Designing a Minibinder for a Phage Antirepressor Domain

An aspartate on one of the target's helices stands out at this site, offering a negative charge right beside a patch of valine and leucine. The target is a KilAC domain-containing phage antirepressor protein from Veillonella, and the binder is a helical chain of 68 residues. All structures and binding effects here are model predictions, not experimental findings.

Target sequence: MAEYEPKVDYVDKILSSTNSMTVTQIAADYGLSAKALNKILHDAHIQRSVNGQWILYSDLMRKGYTKTKTHTYMTTDGRLECKASTRWTQKGRLMIHELLKKLGINAVCEEVA

Starting binder: SRRRVLEEIAREFREAARRDGAGSEDTIAEFSRVYLEARRRLGRTAEVIAVFRRLLDEYVEAMLRRIL

This is the structural model for those sequences.
């Protein structure tokens, strides 16, 4: 009896990639803006806004959900600048997936044939 | 056999998840390595996906219980 291949499962997507991702990249997987995803994470008491930066609550800090990635670039006047961004690890992406699933929000790949 | 391999993987996954109080990166990398090996040996079948979906649900459910 032939075994049907399932539609793309987000579990396979998460476990096949160890790369960290920005909130923008993750939100796109669910058809959300980064703003919408950040608000969901805020309302779920995962993160809070401090001076325009999203910061995890202390009980989630240093538990492997996020890491900081820095970008170095040169300004037009020749100075080196460094910009830090928050990246969500594989563990963090998994937590976000399950939270969104509980809220009835599914990944786009799980909705496409 | 496939079932025995998946049962061993599930046991190791659950043991690692119970020890993972601090969110070890090595534990998560181990989950990915084990999944990719299972996919290589057994294929991306509904059975393999269902096993890992259930394992991940259990792992994340414990984490979400602590948060929520």
């Amino acid at each position: 009896m032939a075994e049907y291949e399932p539609k793309v499962d987000y579990v396979d997507k998460i476990l096949s990639s160890t790369n960290s991702m920005t909130v923008t990249q993750i939100a796109a997987d669910y058809g959300l803006s980064a703003k919408a995803l950040n608000k969901i994470l805020h309302d779920a008491h995962i993160q809070r806004s401090v001076n325009g930066q999203w910061i995890l609550y202390s009980d989630l800090m240093r538990k492997g959900y996020t890491k900081t990635k820095t970008h170095t670039y040169m300004t037009t006047d020749g100075r080196l600048e460094c910009k830090a961004s928050t990246r969500w690890t594989q563990k963090g992406r998994l937590m976000i997936h399950e939270l969104l699933k509980k809220l009835g929000i599914n990944a786009v790949c799980e909705e496409v044939a | 056999s496939r079932r025995r391999v998946l049962e061993e993987i599930a046991r190791e996954f659950r043991e690692a998840a119970r020890r993972d109080g601090a969110g070890s990166e090595d534990t998560i990398a181990e989950f990915s390595r084990v999944y990719l090996e299972a996919r290589r040996r057994l294929g991306r079948t509904a059975e393999v996906i269902a096993v890992f979906r259930r394992l991940l649900d259990e792992y994340v459910e414990a984490m979400l219980r602590r948060i929520l």

That aspartate is the target's Asp12, initially met by the binder's Tyr35, Arg39 and Arg44. The binder's second and third helices also cover the target's Val11, Leu15 and Leu94. Each design makes several swaps in the working design, the best binder so far.

The first design changes arginine 39 to phenylalanine, alanine 46 to valine and leucine 56 to glutamate. Predicted binding to the target shows a loss relative to the starting binder. No reliable pose emerges, so only the old contacts can guide us. Arg39, on the second helix, pairs with the target's Asp12, which phenylalanine cannot do. Leu56, on the third, covers the target's Val11, Leu15 and Leu94, where burying a charge is probably costly.

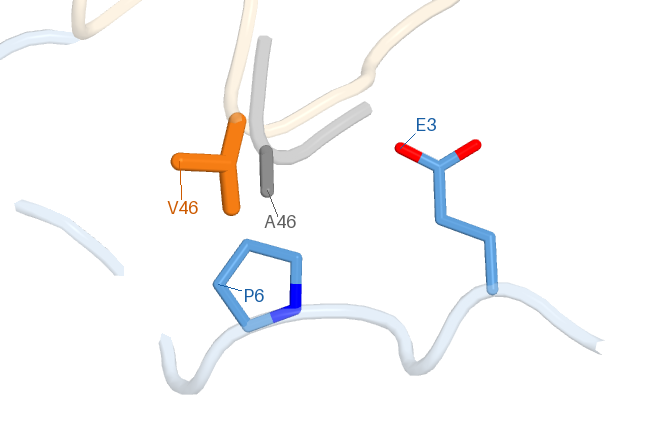
Alanine 46 to valine near the target's Glu3 and Pro6, overlaid on the earlier pose, with the old side chain gray, the new one orange and target residues blue. Only one of the repeated predictions is pictured each time, with dashes for its possible hydrogen bonds; some don't hold up in repeat predictions, and the text doesn't count them.

The next design changes arginine 53 to aspartate, leucine 56 to tryptophan and leucine 64 to tyrosine. As modelled, these third-helix swaps are a loss for binding. The complex is again uncertain. Aspartate would put a like charge against the target's Asp9, formerly Arg53's salt-bridge partner, and the rings may be too bulky for spaces that suit leucine.

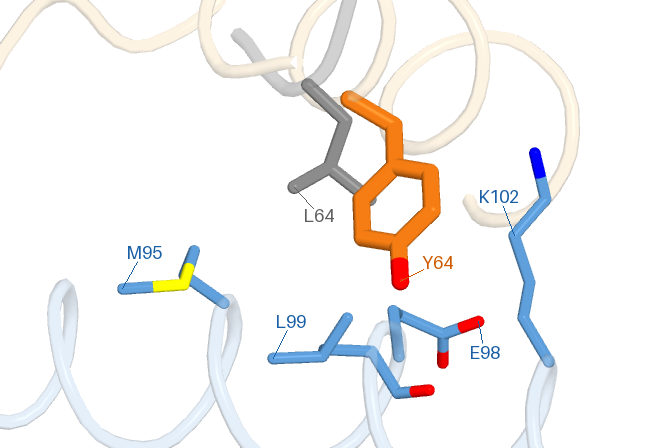
Leucine 64 to tyrosine, with the target's Met95, Glu98, Leu99 and Lys102.

If glycine 23 to proline, isoleucine 49 to tyrosine, valine 60 to alanine and leucine 68 to glutamine are introduced, binding is predicted to improve greatly. This becomes the working design. On the third helix, Tyr49 keeps isoleucine's contact with the target's Asp9 and also reaches Asp12, donating a hydrogen bond. Ala60 still touches the target's Leu94 and Glu98, and its smaller size may let the helix settle, since binder residues 53 and 56 now reach the target's Tyr10. Pro23 and Gln68, in loops, make little contact. No single swap can be credited.

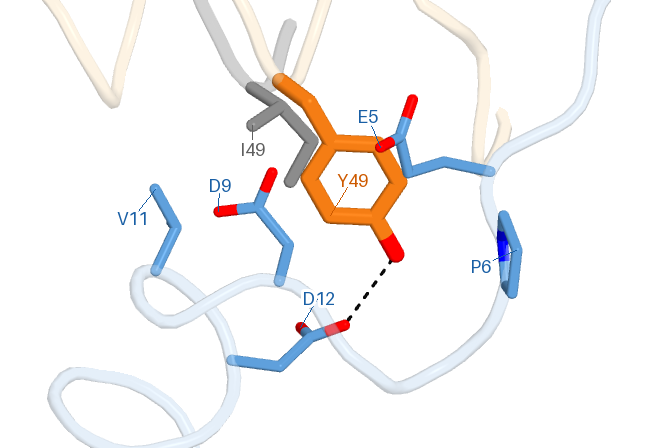
Isoleucine 49 to tyrosine, with the target's Asp9, Val11 and Asp12.

The short version for alanine 22 to glycine, serine 24 to glycine and glutamate 25 to aspartate is that binding is likely to be much worse. The model cannot place this binder with confidence. None of these loop residues had a steady hold on the target, so contacts do not explain the result.

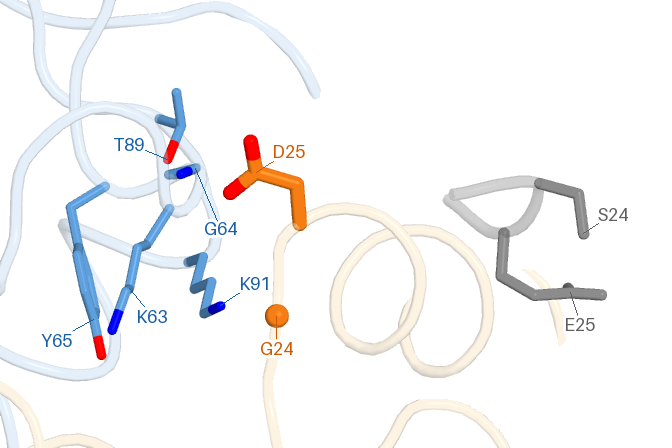
Glutamate 25 to aspartate and serine 24 to glycine, overlaid on the earlier pose near the target's Lys63, Tyr65 and Lys91.

For isoleucine 28 to methionine, phenylalanine 31 to leucine and serine 32 to glycine, the computed binding outcome against the working design is a loss. All lie on the second helix. Leu31 gains packing on the target's Leu15, but Met28 keeps only Gln90 of isoleucine's Gln90 and Lys91 contacts. Gly32 gives up serine's hydrogen bonds to the target's Gln90 and Leu15 backbone, and glycine may also loosen the helix.

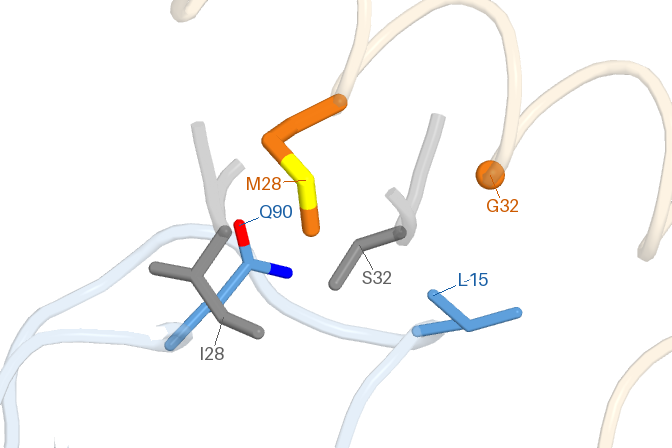
Isoleucine 28 to methionine and serine 32 to glycine beside the target's Leu15 and Gln90, with the old binder overlaid on the new pose.

According to the prediction, aspartate 20 to threonine, leucine 36 to threonine and glutamine 68 to tyrosine leave the binder no better or worse at holding the target. The loop's salt bridge from position 20 to the target's Lys91 disappears, as do second-helix hydrogen bonds to Gln90 and Ser16. Terminal Tyr68 adds packing and a backbone hydrogen bond at the target's Ala44, perhaps offsetting these losses. The working design stays.

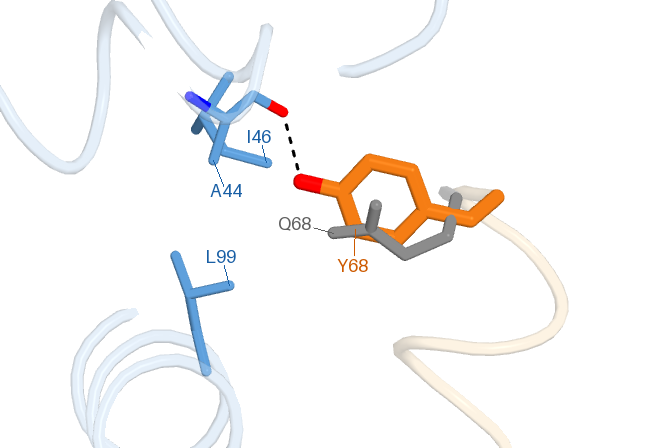
Glutamine 68 to tyrosine, with the target's Ala44, Ile46 and Leu99.

Next come arginine 44 to glutamate, phenylalanine 52 to leucine, tyrosine 59 to arginine and leucine 64 to methionine. The result is a large predicted loss of binding, with no dependable pose. Glutamate in the loop would repel the target's Asp12, which Arg44 attracts. The third-helix swaps disturb packing on the target's Val11, Leu94 and Met95.

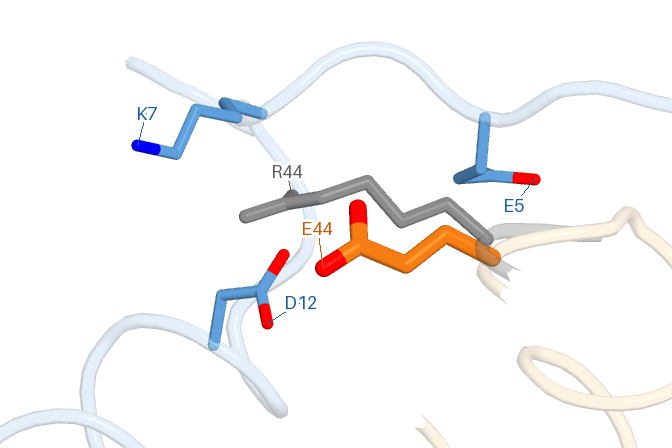
Arginine 44 to glutamate, overlaid on the earlier pose near the target's Glu5, Lys7 and Asp12.

In the model's view, isoleucine 28 to arginine, arginine 44 to histidine and leucine 56 to alanine are a heavy loss for binding. The pose is unresolved, but each swap is suspect. Arginine brings positive charge toward the target's Lys91, mostly neutral histidine is a poor partner for Asp12, and alanine would leave a gap over the nonpolar patch.

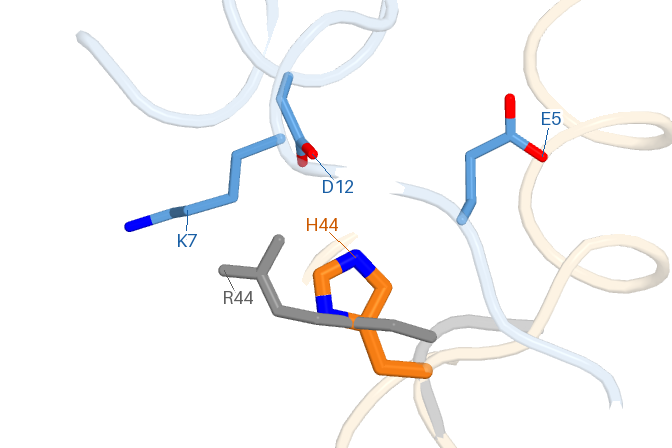
Arginine 44 to histidine, overlaid on the earlier pose near the target's Glu5, Lys7 and Asp12.

With isoleucine 28 to tyrosine, arginine 53 to alanine and isoleucine 67 to valine, binding is expected to weaken sharply. No trustworthy complex forms in the model. Alanine cannot replace Arg53's salt bridge to the target's Asp9. Valine, late in the third helix, has less reach toward the target's Leu60 and Tyr65, while tyrosine may crowd Gln90 and Lys91.

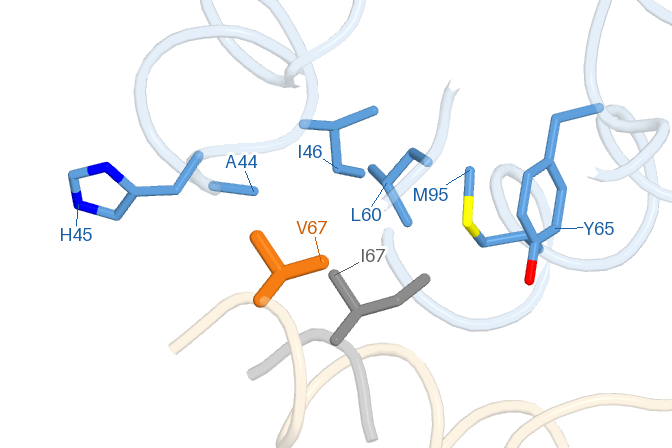
Isoleucine 67 to valine, with the target's Ile46, Leu60, Tyr65 and Met95.

Aspartate 20 to glutamate, alanine 46 to isoleucine, aspartate 57 to asparagine and glutamate 61 to aspartate add up to much worse predicted binding. The binder's placement is uncertain. On the third helix, Asp57 lies near the target's like-charged Glu98 but forms a salt bridge with Lys101, so neutralizing it may cost more than it saves. Isoleucine could also crowd the target's Glu3 and Tyr4, which Ala46 only grazes.

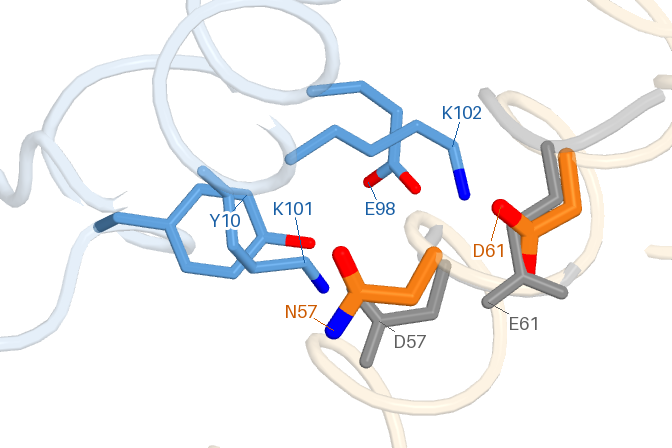
Aspartate 57 to asparagine and glutamate 61 to aspartate, overlaid on the earlier pose near the target's Tyr10, Glu98, Lys101 and Lys102.

For phenylalanine 31 to valine, tyrosine 35 to methionine, leucine 56 to glutamine and methionine 63 to asparagine, the computed outcome is a steep loss against the working design. There is no firm pose to inspect. Methionine cannot supply Tyr35's hydrogen bond to the target's Asp12, and polar amides at 56 and 63 probably suit the surface around the target's Leu94 poorly.

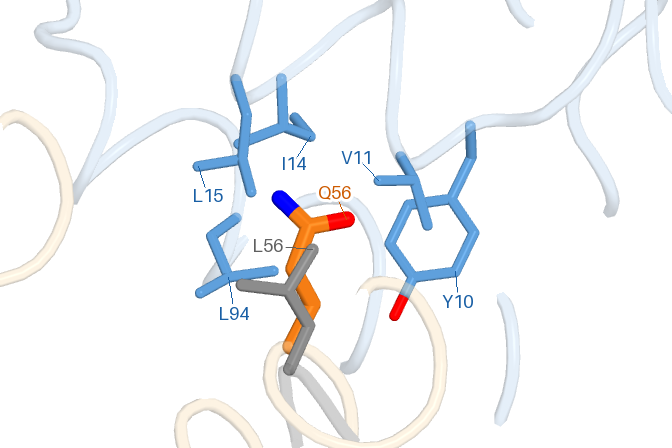
Leucine 56 to glutamine, overlaid on the earlier pose among the target's Tyr10, Val11, Ile14, Leu15 and Leu94.

The prediction has glutamate 61 to tyrosine, leucine 64 to tryptophan and arginine 66 to leucine making the binder far worse at holding the target. Its position becomes doubtful, even though like charges near the target's Glu98 and Lys63 are removed. Leu64 fits against the target's Met95, Glu98, Leu99 and Lys102, where tryptophan may be too large.

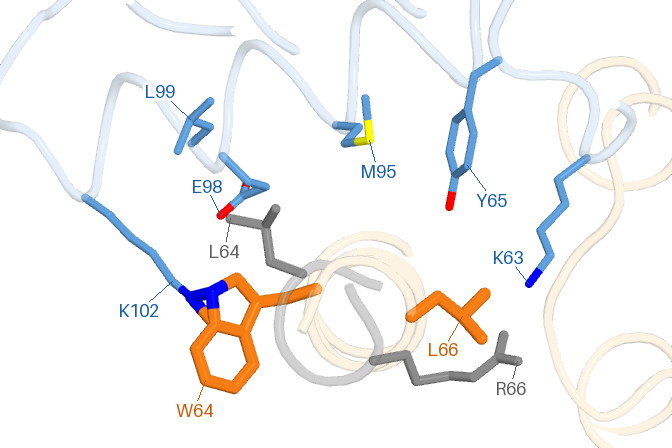
Leucine 64 to tryptophan and arginine 66 to leucine, with the target's Lys63, Met95, Glu98, Leu99 and Lys102.

Another design combines isoleucine 28 to aspartate, tyrosine 35 to phenylalanine, arginine 39 to asparagine and arginine 44 to aspartate. Modelled binding falls far below that of the working design, and no convincing pose remains. The target's Asp12 is deprived of Tyr35's hydroxyl and the neighboring arginines, and would face a negative charge instead.

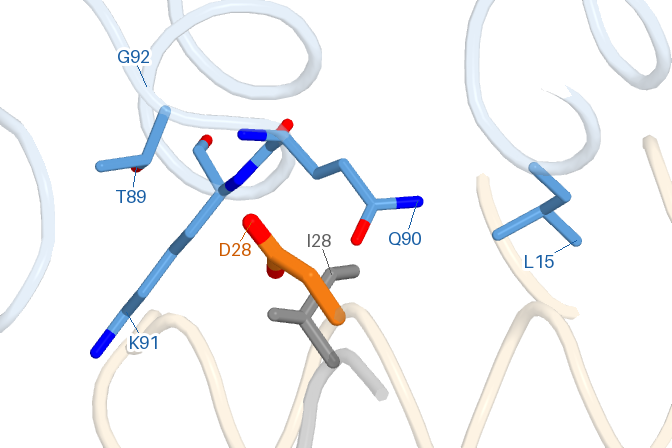
Isoleucine 28 to aspartate, overlaid on the earlier pose near the target's Leu15, Gln90 and Lys91.

As modelled, alanine 22 to glycine, serine 24 to glycine and isoleucine 28 to methionine are a gain for binding. This becomes the working design. Met28 keeps the contacts with the target's Gln90 and Lys91 and extends to Leu94, although the binder's Asp20 loses its salt bridge. The glycines make no steady contact. Their earlier failure may reflect the accompanying Asp25, or methionine may compensate here. Likewise, Met28's earlier setback may stem from the swaps at 31 and 32.

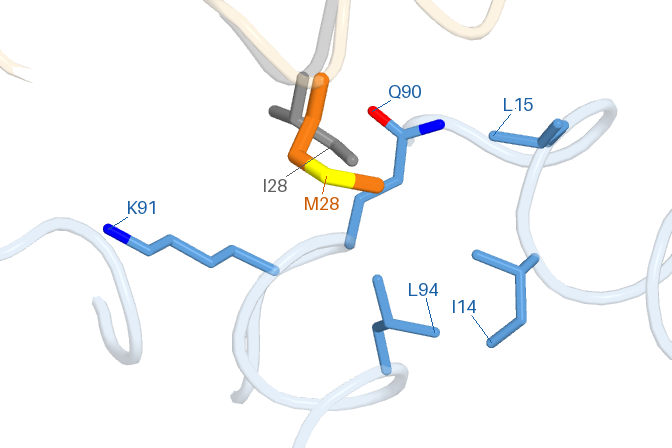
Isoleucine 28 to methionine, with the target's Leu15, Gln90, Lys91 and Leu94.

If aspartate 20 to serine, tyrosine 49 to phenylalanine, aspartate 57 to asparagine and methionine 63 to threonine are introduced, predicted binding weakens greatly. Phe49 still lies against the target's Asp9 and Asp12 but has no hydroxyl to bond with. Asn57 trades the salt bridge to the target's Lys101 for hydrogen bonds to Lys101 and Tyr10. Shorter Thr63 no longer reaches the target's Lys91 or Leu94. Any of these could contribute.

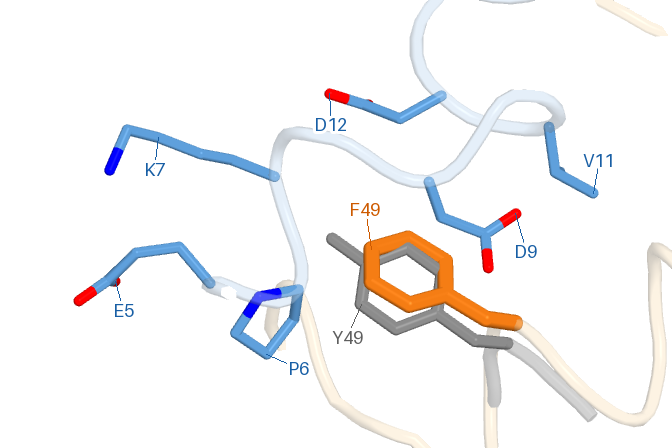
Tyrosine 49 to phenylalanine, with the target's Asp9, Val11 and Asp12.

In short, methionine 28 to glutamine, tyrosine 35 to arginine, arginine 44 to histidine and glutamate 61 to lysine likely mean much worse binding. The model finds no secure arrangement. Although the new positive charges might seem to suit the target's Asp12 and Glu98, the swaps remove Arg44's salt bridge and the nonpolar surfaces that Tyr35 and Met28 lay on the target's Val11, Leu15 and Leu94.

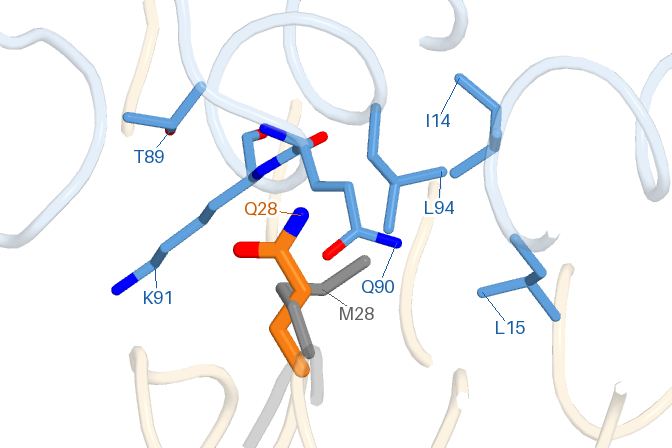
Methionine 28 to glutamine, overlaid on the earlier pose near the target's Gln90, Lys91 and Leu94.

The best design overall carries Gly22, Pro23, Gly24, Met28, Tyr49, Ala60 and Gln68. It is predicted to bind far better than the starting binder, with a confidently modelled interface.

Final binder: SRRRVLEEIAREFREAARRDGGPGEDTMAEFSRVYLEARRRLGRTAEVYAVFRRLLDEYAEAMLRRIQ

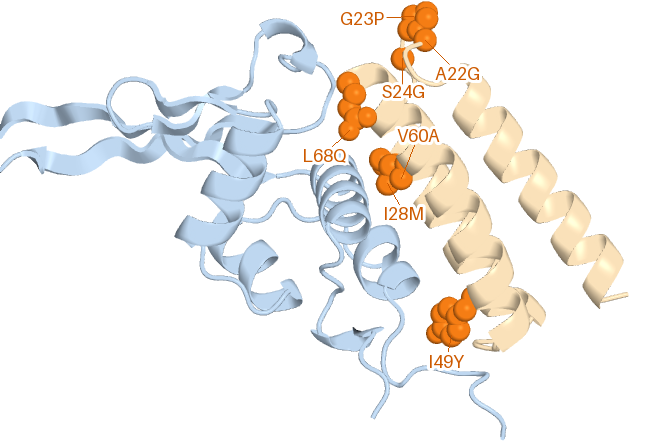
The final complex, with the target pale blue, the binder pale orange and side chains that differ from the start as orange spheres.

Because the swaps come in groups, the lessons for individual positions are inferences. The predictions favor meeting the target's Asp12 and Asp9 with positive charges and hydrogen-bond donors: binder arginines at 39, 44 and 53 and tyrosines at 35 and 49. Over the nonpolar patch they favor Leu56, supported by Met28, Phe52, Tyr59, a small Ala60 and Met63, with Leu64 and Ile67 extending the contact. At the edges, Ser32 bonds to the target's Gln90 and Asp57 pairs with its Lys101. The predictions argue against acidic side chains facing the target's aspartates, polar or resized replacements for Leu56, large rings at 64, and glycine at 32.